Engineer: What surface does this nanobody cover? The target is a bacterial nucleotidyltransferase, possibly a single domain of it.

Target: MLDRKRLAEITAQGPRPVFATISGAHLYGFASADSDVDLRGAFLLPAEEMLSIDPPKETIAIEENTDIELDWVAHDLRKFARMMVSHNGYVMEQLFSPLVVVTTPLHEQLIEVGKGCLTRPMVRHYLGFARGRRKRLEEPDATVKHLLYAYRVYLSGIHLMQTGALESNLAALNEAYPLPEVAELIARKRDGAEHMQLRDGDLEVHRKHLDRMEAQLHTAHAESSLPEEPKTAAQLNDLVVGARFES

Starting binder: QVQLVESGGGLVQPGGSLRLSCAASGSISDKFVSGWYRQAPGKQRELVAHILTDGITKYADSVKGRFTISRDNAKNTVYLQMNSLKPEDTAVYYCNEDEGYREGGEIVVNEDGESWGQGTQVTVSS

Analyst: It covers helices rich in arginine, lysine and aromatic residues, along with strands and loops bearing acidic groups. Every structure and outcome here is a computed view of the interface, with no laboratory measurement behind it. Numbering runs sequentially along each chain, without an antibody scheme.

Engineer: With the starting binder as the template, is D30Y+G104F worth it?

Analyst: Probably not; binding is predicted to fall. In CDR1, Y30 trades a salt bridge with target R82 for packing against M83. In CDR3, F104 keeps the backbone hydrogen bond to target D38 but puts a nonpolar ring among D36, E63, E69 and D71. Binder E106 also loses its salt bridge to R136. The added packing may not repay the lost charge pairs.

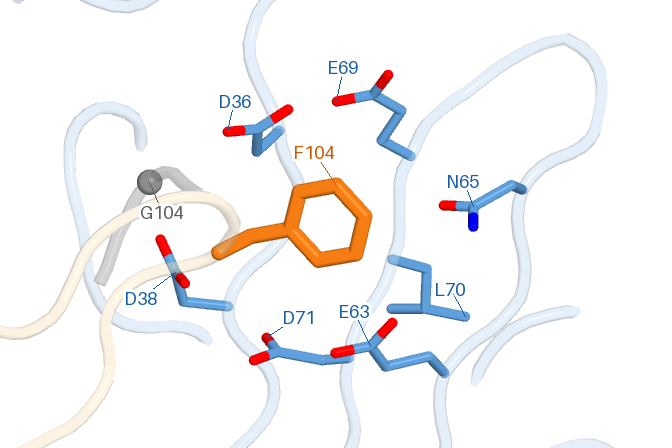
G104F beside target D36, D38, E63, E69 and D71, with the old side chain gray, the new one orange and target residues blue. The close-ups each come from a single predicted structure, whose polar contacts are dashed; the text follows the consensus of the predictions, so the two can differ.

Engineer: Which way does R102W+G104H move binding?

Analyst: Downward, in the prediction. W102 keeps its backbone hydrogen bond to target R40 but cannot form arginine's salt bridge with D71. H104 hydrogen-bonds to target D36 and D71, while the backbone bond to D38 disappears. Even a polar ring apparently fails to compensate.

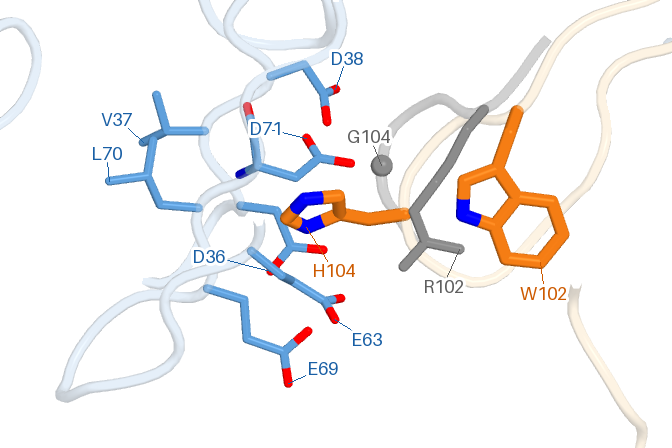
G104H and R102W with target D36, D38, E63 and D71.

Engineer: How does Y101M+G105N+V109N+E111G affect affinity?

Analyst: Predicted affinity drops sharply. No reliable binding arrangement emerges, so only the old contacts offer clues. In the template, Y101 rests against target Y90 and F129, G105 bonds to D36 through its backbone, and E111 pairs with K135. V109 only grazes the target. Several supports change at once, so no single mutation can be blamed.

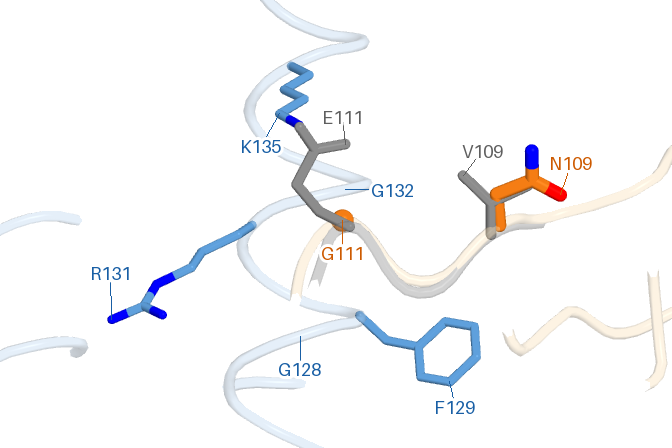
E111G and V109N with target G128, F129, R131 and K135.

Engineer: Briefly, what does D30V+F32L+G100Y+E111Y do to binding?

Analyst: It severely erodes predicted binding, and again the binder's placement is uncertain. The mutations remove the acids that pair with target R82 and K135, and the ring lying against H75 and Y90. They also add bulk at position 100, near target F129. Any of these could contribute.

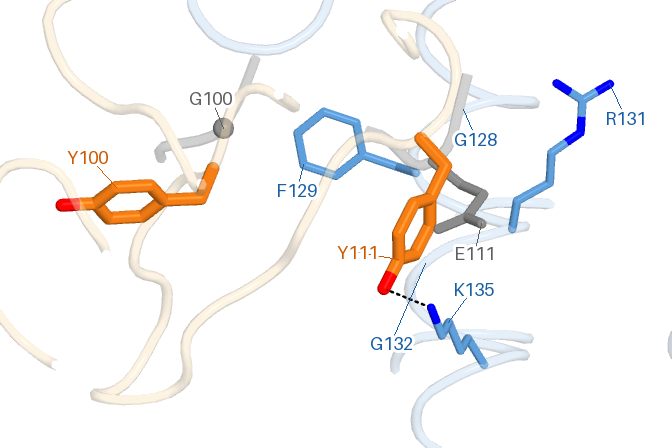
E111Y and G100Y with target G128, F129, R131 and K135.

Engineer: What's the verdict on D54K+N110R+E111W?

Analyst: Unfavorable: weaker predicted binding. K54, in CDR2, brings a positive charge close to target K57. R110 retains the packing on target G128 and F129. W111 lies against R131 and K135 but gives up the K135 salt bridge, and binder D112 loses its own with R131. Extra positive charge probably suits these basic patches poorly.

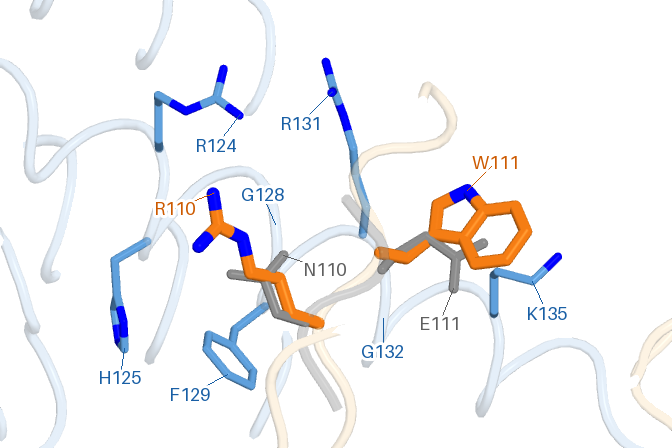
E111W and N110R with target G128, F129, R131 and K135.

Engineer: Is Y101F+G104Y worth making?

Analyst: Probably not; a loss of binding is expected. F101 preserves the contacts with target Y90 and F129. Y104 presses against target D36, E69, L70 and D71, while binder E103 loses its packing on G24 and Y28 and approaches the like-charged D38. Bulk at 104 may displace its neighbor. The starting binder remains the template.

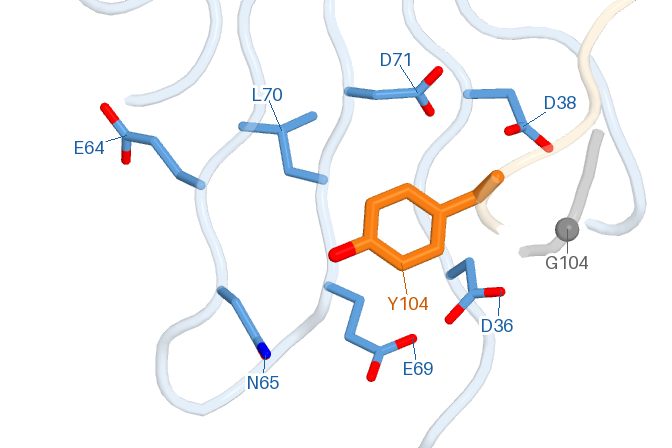
G104Y with target D36, D38, E69, L70 and D71.

Engineer: And the direction for K31N+D54E?

Analyst: Strongly upward in the prediction, making this the new template. K31 has no consistent partner, whereas N31 nestles against target M83 and Y90 and hydrogen-bonds to N88. The longer E54 reaches target A61, and binder D30 adds contacts with K79 and M83. A small neutral amide plausibly fits near these basic residues better than lysine, though the two mutations share the credit.

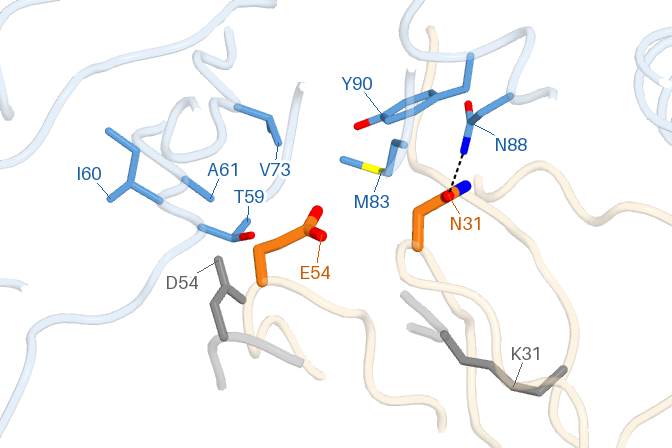
K31N and D54E with target A61, M83, N88 and Y90.

Engineer: Evaluate T53D+Y101F+V109L+E111L.

Analyst: Predicted affinity increases, and all four mutations join the template. D53 replaces simple packing on target T59 with a hydrogen bond and adds a salt bridge to K79. F101 keeps its aromatic partners, and L109 remains peripheral. L111 loses the salt bridge to target K135 but keeps the packing and the backbone bond to G128, adding another to R131. Leucine likely suits the hydrocarbon stems of those basic side chains.

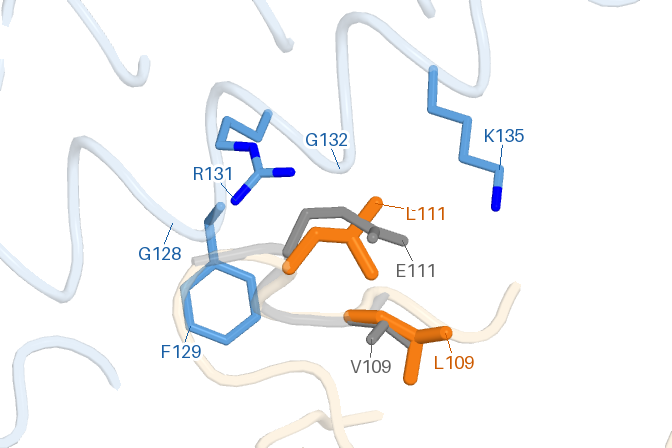
E111L and V109L with target G128, R131, G132 and K135.

Engineer: How does D30Q+R102L change binding?

Analyst: It leaves predicted binding about as is, so the template stays. Q30 exchanges the salt bridge with target R82 for hydrogen bonds to N88 and the S86 backbone. L102 loses a salt bridge, by now with target E63, but keeps its backbone bond to R40. Both charges seem replaceable here, although opposing effects could be cancelling.

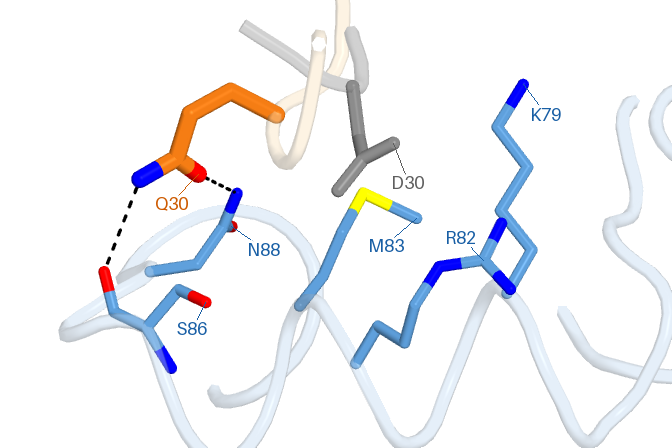
D30Q with target R82, M83, S86 and N88.

Engineer: Your verdict on D53T+I56M+G100T?

Analyst: Very unfavorable: much weaker predicted binding. Restoring T53 removes the hydrogen bond to target T59 and the salt bridge to K79. M56 loses isoleucine's contact with target A61, and T100 only brushes F129. Binder N31 and G105 also lose their bonds to N88 and D36. This is consistent with a useful acid at 53, without isolating it.

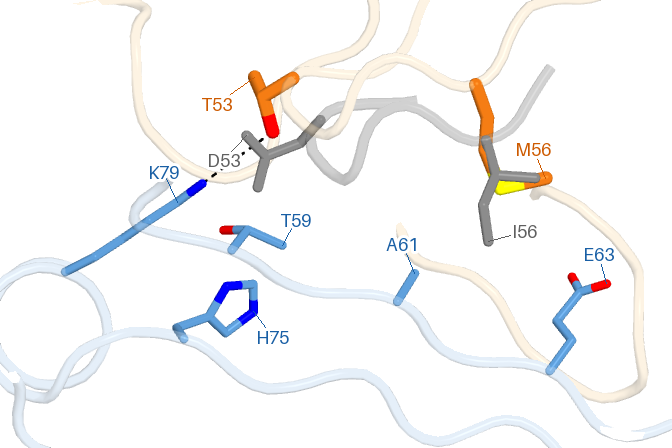
D53T and I56M with target T59, A61 and K79.

Engineer: I'm considering N31Y+E54D+G100H. Worth it?

Analyst: Probably not; binding is predicted to fall steeply. Y31 hydrogen-bonds to target H75 instead of N88 and no longer packs against Y90. The shorter D54 touches target T59 in place of A61 and V73, while H100 gains nothing evident. Both positions from the earlier large gain are altered, which may explain the drop.

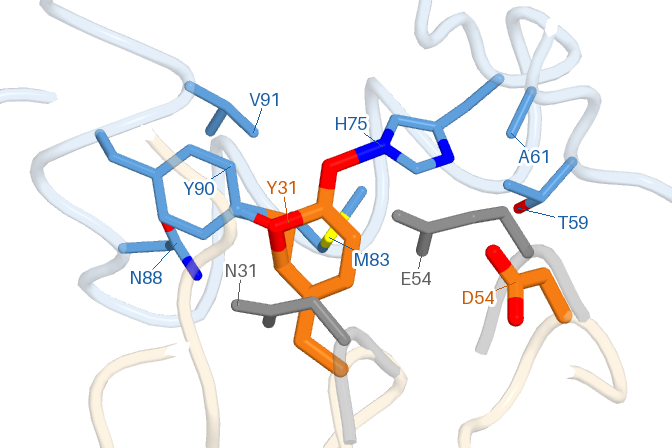
N31Y and E54D with target T59, A61, H75, N88 and Y90.

Engineer: Where does N31D+G104F+N110T take binding?

Analyst: Far downward, as modelled. D31 still hydrogen-bonds to target N88 but loses the packing against M83 and Y90. F104 again sits among the target's acids, and binder G105 loses its bond to D36. T110 adds a backbone bond to target G132, apparently too little to offset this. Every ring tried at 104 belongs to a weaker design, though always alongside other mutations.

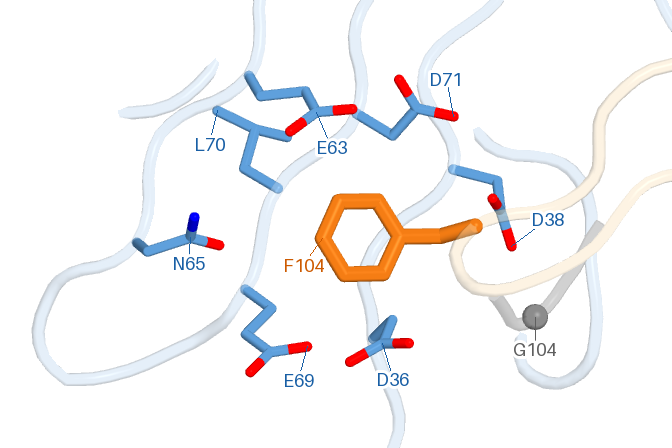
G104F with target D36, D38, E63, E69 and D71.

Engineer: What is the effect of F101L+E103T+L111I on affinity?

Analyst: Computed affinity decreases greatly. L101 still touches target Y90 and F129. T103 bonds to target D38 but abandons glutamate's salt bridge to R133, hydrogen bond to Y28 and packing on G24 and Y28. I111 loses the contact with target K135 and the backbone bond to R131. Losing the E103 network is a plausible main cause, though it is not tested alone.

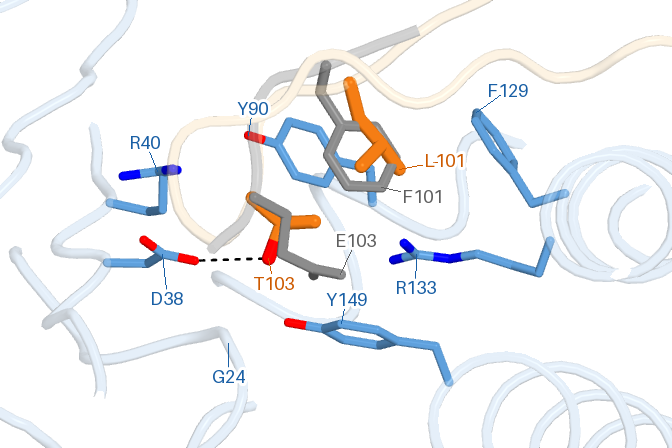
E103T and F101L with target G24, D38, Y90, F129 and R133.

Engineer: What does I56Y+D98S+L109V do?

Analyst: It boosts predicted binding and becomes the template. Y56 leaves target A61 and only skims E63, position 98 has no consistent partner before or after, and V109 is as peripheral as leucine. Binder D30 gains packing on target K79 and E54 shifts from A61 to T59, while D53 loses its T59 hydrogen bond. These contacts don't explain the gain.

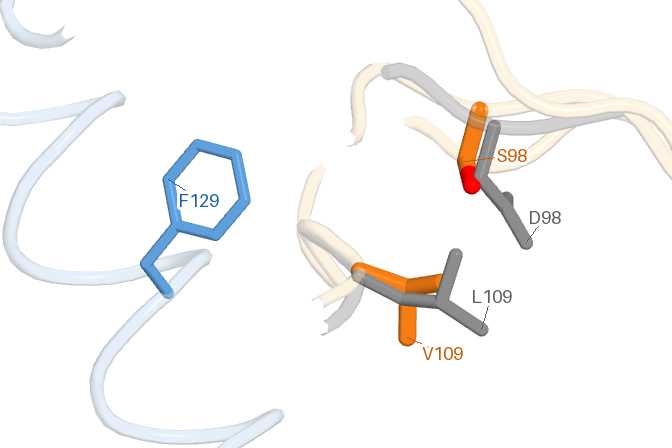
L109V and D98S with target F129.

Engineer: Which design comes out best overall?

Analyst: That last template, predicted to bind far better than the start, with a confidently modelled interface. It carries K31N+T53D+D54E+I56Y+D98S+Y101F+E111L.

Final binder: QVQLVESGGGLVQPGGSLRLSCAASGSISDNFVSGWYRQAPGKQRELVAHILDEGYTKYADSVKGRFTISRDNAKNTVYLQMNSLKPEDTAVYYCNESEGFREGGEIVVNLDGESWGQGTQVTVSS

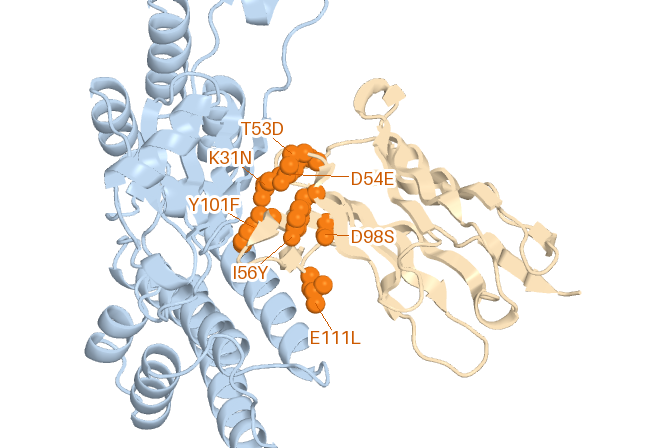
The final complex, with the target pale blue, the binder pale orange and side chains that differ from the start as orange spheres.

Engineer: So what does this target want from a binder?

Analyst: The predictions favor acids facing its basic residues: binder D53 at K79, E103 at R133, E106 at R136, and D112 at R124 and R131. D30 pairs with target R82 but appears replaceable, as does binder R102 near E63 and D71. They also favor a small amide at 31 for target N88 and M83, together with glutamate at 54.

For packing, the favored binder has F101 against target Y90 and F129, V108 and N110 along the F129 helix, and L111 across R131 and K135. Glycine at 104 lets the backbone meet target D38 without crowding the acids nearby.

The predictions argue against rings at 104, larger residues at 100, a shortened side chain at 103 and positive charge at 54. Since the mutations come in groups, each preference is an inference.